The target was subunit IIA of a bacterial PTS lactose/cellobiose transporter, part of the phosphotransferase system for sugar uptake. The site was a long helical surface, with a strip of hydrophobic side chains bordered by charged and polar ones.

Target sequence: MFADEELVMELLVNAGQARSDAMEAIRCAGQKDWQGATQLMASSESACLQAHKIQTALISQDEGCGKIKVNLILIHAQDHLMNAILCQDLAREIISLRKELHA

Starting design, a 67-residue minibinder: SSAALRLALRTSREVQQLMRELLKEIREIRKEAKEAGDDEEGEARKARIRRRIQEILEILIGVAAFQ

Backbone model:
């Protein structure tokens, strides 16, 4: 059985939102818009949490024994999630560093 | 197509590696910034750090536009 298409699309949408919001938070921090950066990071974290819930649902459907057949769209969605996590890590460090240099 | 998707995944992995390297650099810069004093040499170090942060931001903006 292939992965649930609706779950995979929701994973992709939420991972994309998390990445986009983290990158925008970096841009806001570059412009010293700390409130905007904070709000966008919160939005990014919320989208990432939803993506993790979907990931957990997919793992549950697989039952640890390969009941879910992996396809290229699922791989692409997981890749987006990894990129979003890296962008969040970068955004947190950059925002903190900018604050430290202006404090 | 499968070939196009495989190429896109390969390119994304290269971008991930770049972002990991930048993250390591930023973490080292944070340590350096905390250790910089308020004297002339410390202020020069902080100015150099600010320039490097701006360069890193420009790299990240370029990567985001590509993806």
């Amino acid at each position: 059985m292939f992965a649930d298409e609706e779950l995979v699309m929701e994973l992709l949408v939420n991972a994309g939102q998390a990445r986009s919001d983290a990158m925008e938070a970096i841009r806001c921090a570059g412009q010293k818009d700390w409130q905007g950066a904070t709000q966008l990071m919160a939005s990014s974290e919320s989208a990432c949490l939803q993506a993790h819930k979907i990931q957990t649902a997919l793992i549950s459907q697989d039952e640890g024994c390969g009941k879910i057949k992996v396809n290229l769209i699922l791989i692409h969605a997981q890749d987006h999630l990894m990129n979003a996590i890296l962008c969040q890590d970068l955004a947190r460090e950059i925002i903190s560093l900018r604050k430290e240099l202006h404090a | 197509s499968s070939a196009a998707l495989r190429l896109a995944l390969r390119t994304s992995r290269e971008v991930q590696q770049l972002m990991r390297e930048l993250l390591k650099e930023i973490r080292e810069i944070r340590k350096e910034a905390k250790e910089a004093g308020d004297d002339e040499e410390g202020e020069a170090r902080k100015a150099r750090i600010r320039r490097r942060i701006q360069e890193i931001l420009e790299i990240l903006i370029g990567v985001a536009a590509f993806q």

The binder laid two helices against this surface. Its first ran from target Leu72 and Ile75, past Asp79 and Asn83, over Leu86 and Leu90, and on to Glu93, Leu97 and Glu100. Its second came back from target Leu101 and Arg98 toward Met23 and Arg19. None of these binders was made or assayed, and both the structures and the effects on binding are predictions.

The predicted affinity conferred by R27S/L60E trailed that of the starting design. Binder Arg27 had formed a salt bridge with target Glu93, and binder Leu60 had rested on target Leu90. The mutant could not be placed with confidence, so its contacts are unknown. Serine cannot make that salt bridge, and glutamate would bring a charge to a hydrophobic patch, so either change could have been responsible.

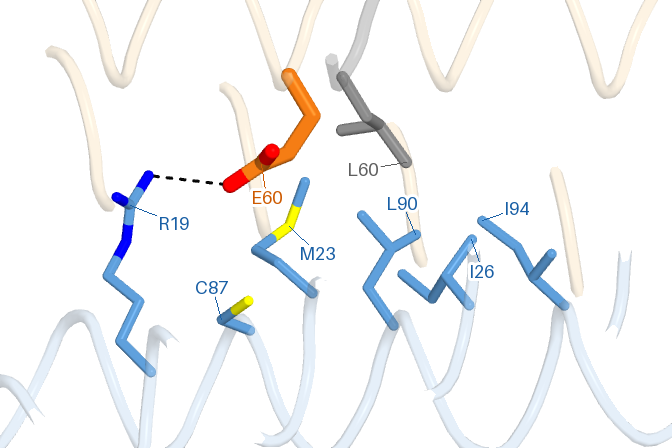
L60E beside target Met23, Leu90 and Ile94, with the old side chain in gray, the new one in orange and target residues in blue. The close-ups each come from a single predicted structure, whose polar contacts are dashed; some don't hold up in repeat predictions, and the text doesn't count them.

In mutant I26R/R30L, predicted binding was greatly diminished. On the binder's first helix, Ile26 had lain against target Glu93 and Ile94, while Arg30 had paired with target Glu93 and Glu100 and leaned on Leu97. No reliable complex emerged. Burying an arginine beside target Ile94 would plausibly be costly, though that cannot be separated from the change at position 30.

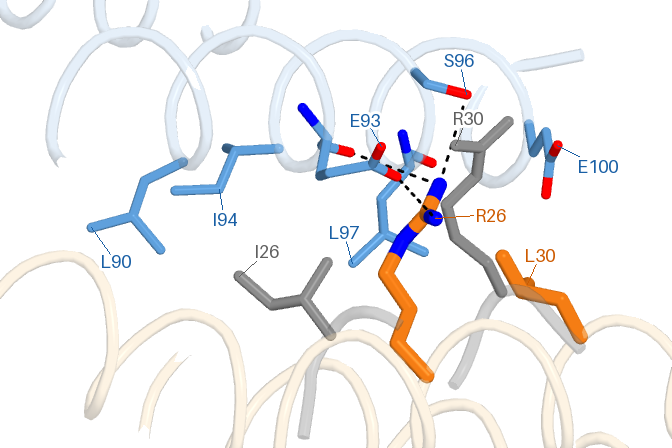
I26R/R30L with target Glu93, Ile94, Leu97 and Glu100.

The L60I mutation compromised modelled affinity for the target. Leucine at this second-helix position had touched target Leu90, and with isoleucine the binder's placement became uncertain. The two residues share size and hydrophobicity, so shape probably mattered: isoleucine branches nearer the backbone and may fill the space less well.

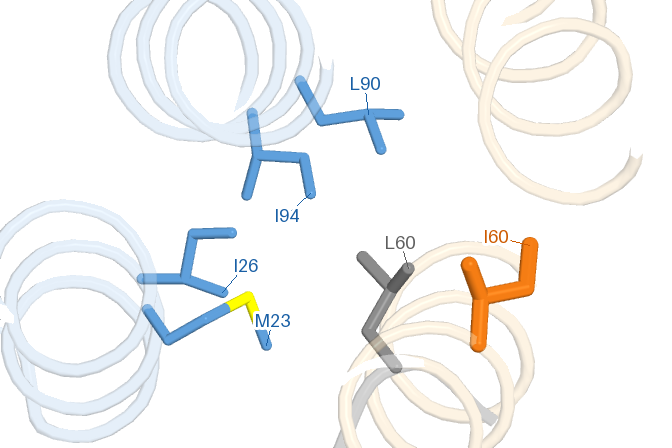
L60I laid onto the earlier design's pose, near target Met23, Ile26, Leu90 and Ile94.

The L23P/R30V mutant was expected to bind far less avidly than the starting design. Binder Leu23 had sat in the middle of the interface, against target Asp89, Leu90 and Glu93, and the mutant had no dependable binding geometry. Proline within a helix removes a backbone hydrogen bond and tends to kink it, making it the likelier culprit, although the valine also gave up the charge of binder Arg30.

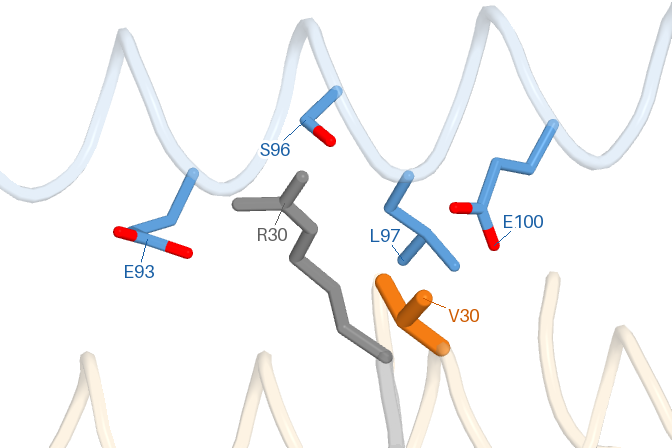
R30V beside target Glu93, Ser96, Leu97 and Glu100.

The computed affinity of S12D/I49L fell far below that of the starting design. Binder Ser12 had hydrogen-bonded to target Asp79, and binder Ile49, on the second helix, had contacted target Leu101. The new contacts could not be established. Repulsion between the introduced aspartate and target Asp79 is a reasonable guess, but the milder-looking leucine was not tried alone.

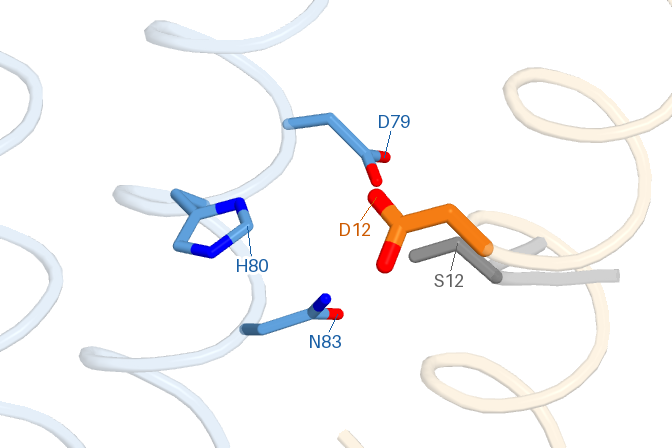
S12D superposed on the earlier design's pose, with target Asp79, His80 and Asn83.

Mutant S12Q/R30A showed diminished binding in the prediction. It replaced both the serine bonded to target Asp79 and the arginine bridging target Glu93 and Glu100, and it yielded no trustworthy complex. Glutamine may have been too long for the serine's place, but the pair did not reveal which change was at fault.

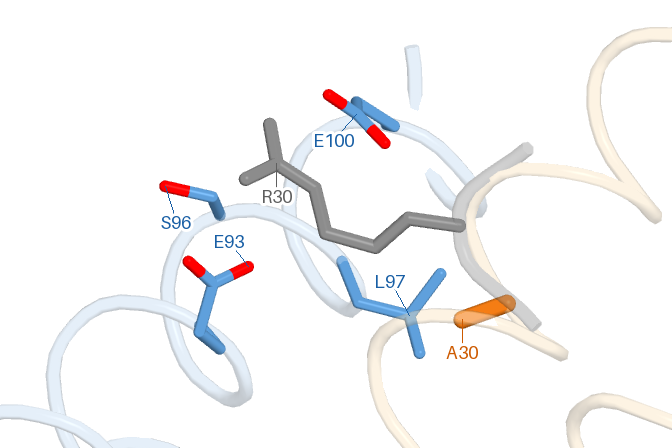
R30A overlaid on the earlier design's pose, near target Glu93, Leu97 and Glu100.

The R30T mutation boosted predicted affinity over the starting design. The arginine's salt bridges to target Glu93 and Glu100 disappeared, and the threonine only grazed target Glu93 and Leu97. Toward the other end of the helix, binder Leu9 gained contact with target His76, and binder Arg13 gained packing and a salt bridge with target Asp79, while binder Gln16 lost a hydrogen bond to that aspartate. A smaller residue at position 30 may have let the helix settle differently. Evidently the Arg30 bridges were dispensable, and R30T was carried forward.

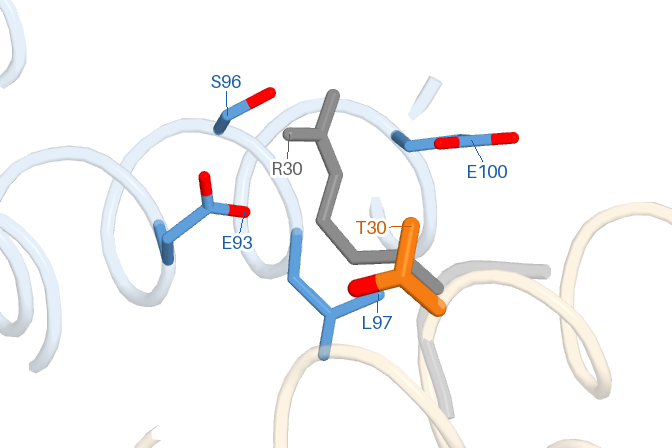
R30T with target Glu93, Ser96, Leu97 and Glu100.

The I26H/R50I mutant was predicted to bind much less avidly than the best design so far. Binder Ile26 had contacted target Glu93 and Ile94, and binder Arg50 had lain against target Leu101 and hydrogen-bonded to its backbone. The mutant's position was unresolved. Histidine would put a polar ring at a largely nonpolar contact, and an isoleucine side chain cannot donate a hydrogen bond, so both could have hurt.

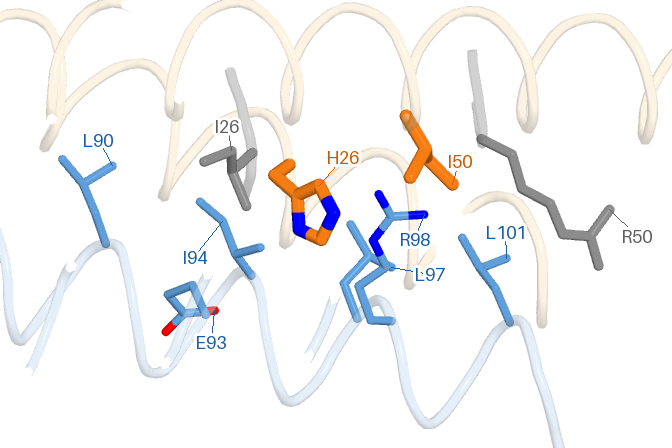
I26H/R50I laid onto the earlier design's pose, with target Glu93, Ile94, Arg98 and Leu101.

The modelled affinity conferred by I53W/L57A lagged far behind that of the best design so far. On the binder's second helix, Ile53 had met target Leu97 and Arg98, and Leu57 had met target Ile26 and Ile94. No convincing arrangement was found for the mutant. Tryptophan may have crowded one turn of the helix while alanine left a hollow at the next.

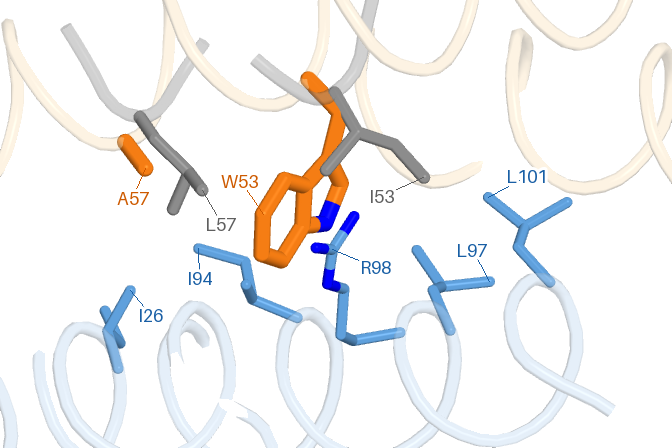
I53W/L57A among target Ile26, Ile94, Leu97, Arg98 and Leu101.

In mutant Q16M/A64L, predicted binding was enhanced. Binder Gln16 had hydrogen-bonded to target Asn83 and the backbone of Asp79, whereas methionine lay against target Met82 and Asn83. Near the end of the second helix, binder Ala64 had touched target Met23, and leucine reached target Arg19 as well. Broader nonpolar contact at one or both positions seems to have outweighed the lost hydrogen bonds and a lost contact between binder Leu9 and target Asp79. Both changes were kept alongside R30T.

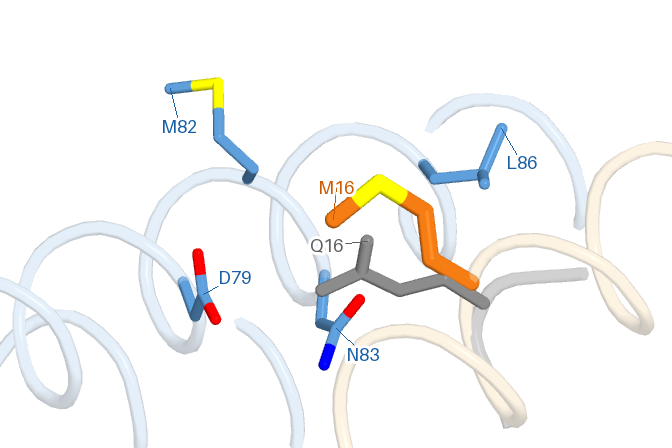
Q16M beside target Asp79, Met82, Asn83 and Leu86.

The S2P/R13N changes reduced computed affinity relative to that design. Binder Ser2 had only brushed target Leu72, but binder Arg13 had held the salt bridge to target Asp79, and neither replacement kept a consistent contact. Binder Leu5 and Leu9 lost touch with target Ile73 and His76, respectively, and binder Ser12 switched its hydrogen bond from target Asn83 to Asp79. The missing salt bridge is the simplest explanation, though the proline may have contributed.

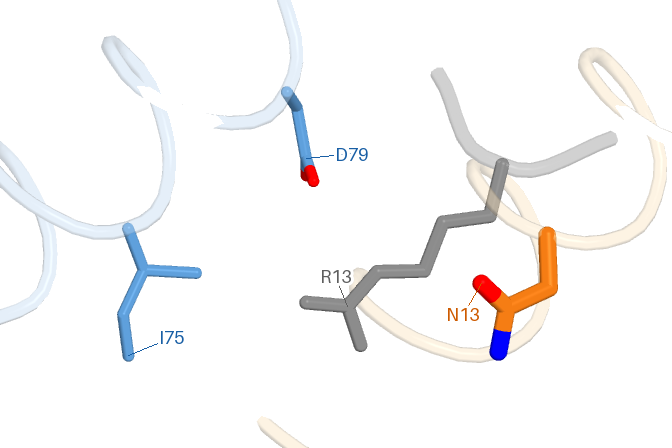
R13N near target Ile75 and Asp79.

The R27K mutant was expected to bind about as avidly as the best design so far. In that design binder Arg27 only skimmed target Glu93. Lysine made fuller contact with it, while binder Leu5 lost its contact with target Ile73. One long, positive side chain apparently served as well as the other, and the arginine stayed.

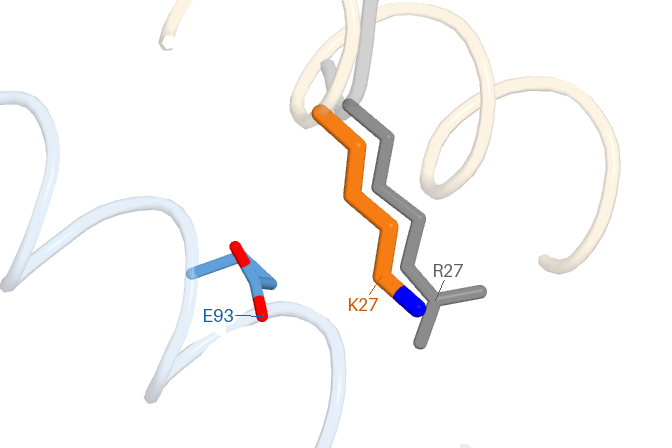
R27K next to target Glu93.

The predicted affinity of R13K/L64M was far lower than that of the best design so far. Binder Arg13 had paired with target Asp79, and binder Leu64 had covered target Arg19 and Met23. Although both changes were conservative, the mutant could not be reliably positioned, leaving no new contacts to explain so large a loss. The arginine's hydrogen-bonding geometry or the leucine's branched shape may have mattered.

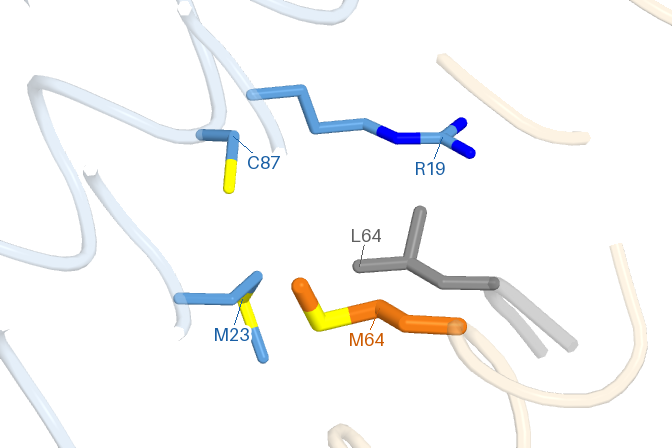
L64M superposed on the earlier design's pose, with target Arg19, Met23 and Cys87.

Mutant I29M/L64A had sharply diminished binding in the model. Binder Ile29 had rested on target Leu97, and the return to alanine at position 64 removed the side chain that had reached target Arg19. The resulting complex was too uncertain to read. Lost packing is plausible, but earlier designs had managed with that alanine, so the flexible methionine may share the blame.

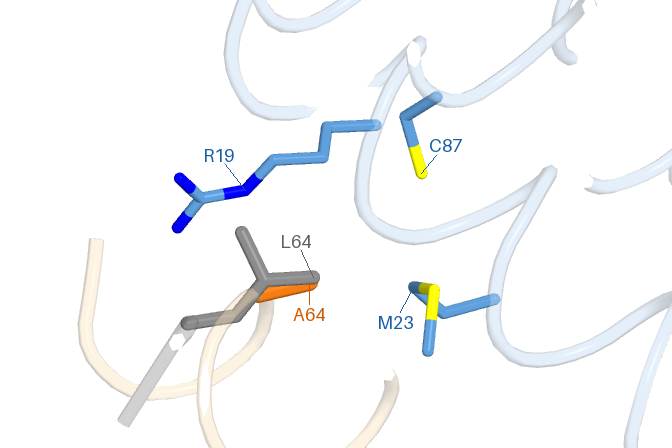
L64A beside target Arg19, Met23 and Cys87.

The R6W/M19Y changes severely compromised predicted affinity. Binder Arg6 had scarcely reached target Leu72, and tryptophan found no lasting partner. Binder Met19 had nestled among target Asn83, Leu86, Cys87 and Leu90, of which tyrosine retained only Asn83 and Leu86. Binder Leu5 also lost target Ile73, and binder Leu9 lost target Ile75 and His76, although binder Ser12 gained a hydrogen bond to target Asp79. The rigid ring may have fitted poorly in the methionine's space and disturbed the start of the helix.

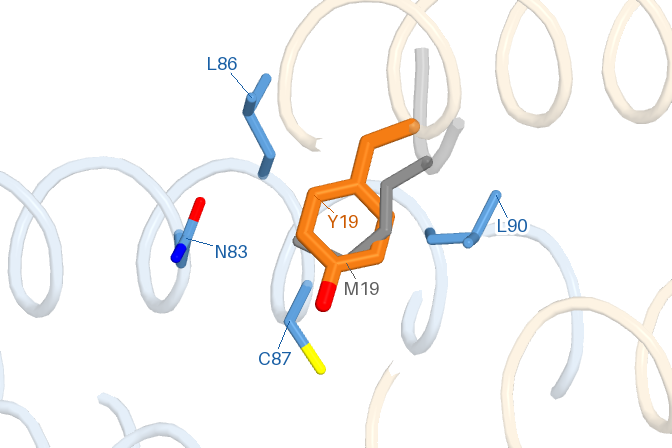
M19Y among target Asn83, Leu86, Cys87 and Leu90.

The I26L/T30A mutant was predicted to bind far more avidly than the best design so far. Binder Leu26 met target Glu93 and Ile94, just as isoleucine had, and binder Ala30 sat against target Leu97, which threonine had only grazed. Binder Met19 lost its contact with target Asn83. These modest differences hardly account for the size of the gain. Both changes replaced a beta-branched residue with one that favors a helix, which may have steadied the first helix and improved its fit. Both were carried forward.

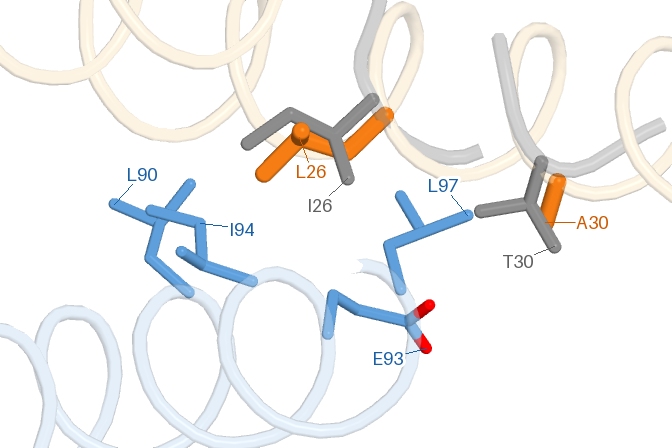
I26L/T30A with target Leu90, Glu93, Ile94 and Leu97.

The computed affinity conferred by R50K fell far short of that of the new best design. Binder Arg50 had packed against target Leu101 and hydrogen-bonded to its backbone. Lysine made no persistent contact, and the binder shifted on the target. Since the charge was unchanged, the arginine's reach and hydrogen-bonding guanidinium group were probably what secured this end of the interface.

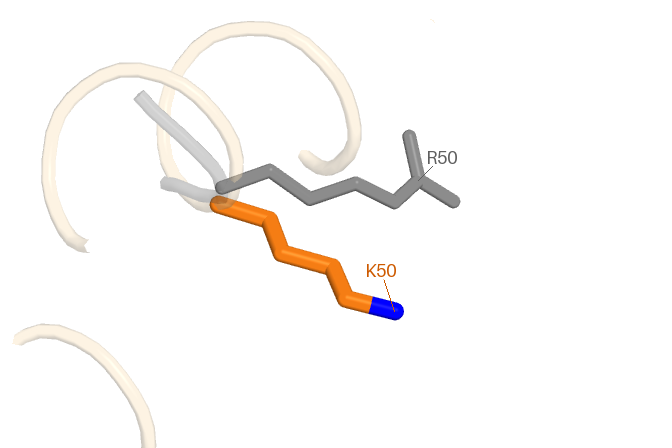
R50K with the old binder laid onto the new pose and no target residue near enough to draw.

In mutant R27K/K34R, predicted binding was essentially preserved. Binder Arg27 by now formed a salt bridge with target Glu93, and lysine kept the bridge with less packing. Binder residue 34 made only glancing contact with target Glu100, whether lysine or arginine. Both positions seemed tolerant of the exchange, and neither change was adopted.

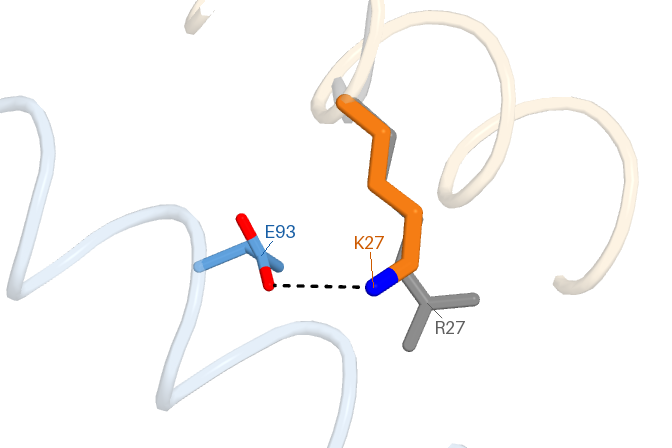
R27K beside target Glu93.

The best design overall was Q16M/I26L/R30A/A64L, with position 30 having passed through threonine. It was predicted to bind far better than the start, and its interface was modelled with confidence.

Final sequence: SSAALRLALRTSREVMQLMRELLKELREIAKEAKEAGDDEEGEARKARIRRRIQEILEILIGVLAFQ

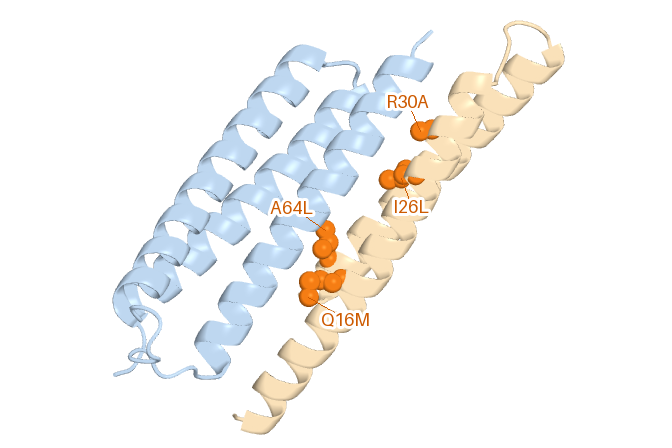
The whole final complex, with the target in pale blue, the binder in pale orange and the side chains that differ from the start as orange spheres.

For this target, the predictions favor two helices presenting well-fitted aliphatic side chains. On the binder's first helix, that means leucines at 5 and 9 around target Leu72 and His76, methionines at 16 and 19 along target Met82 to Leu90, and leucines at 23 and 26 over target Leu90, Glu93 and Ile94. Binder Ile29 and a small residue at 30 cover target Leu97. On the second helix, Ile49, Ile53, Leu57, Leu60 and Leu64 continue the strip from target Leu101 to Met23 and Arg19. Many of these preferences rest on paired changes, and the cleanest evidence is for threonine over arginine at 30, arginine over lysine at 50, and leucine over isoleucine at 60.

Around that strip, the predictions favor binder Arg50 at the backbone of target Leu101, binder Arg13 opposite target Asp79, and either arginine or lysine at 27 beside target Glu93. They argue against an acid facing target Asp79, charged or polar residues at binder positions 26 and 60, large aromatics at 19 and 53, and proline in mid-helix. They also caution against keeping a long side chain for its salt bridges alone, or assuming that equal charge or size makes a change harmless.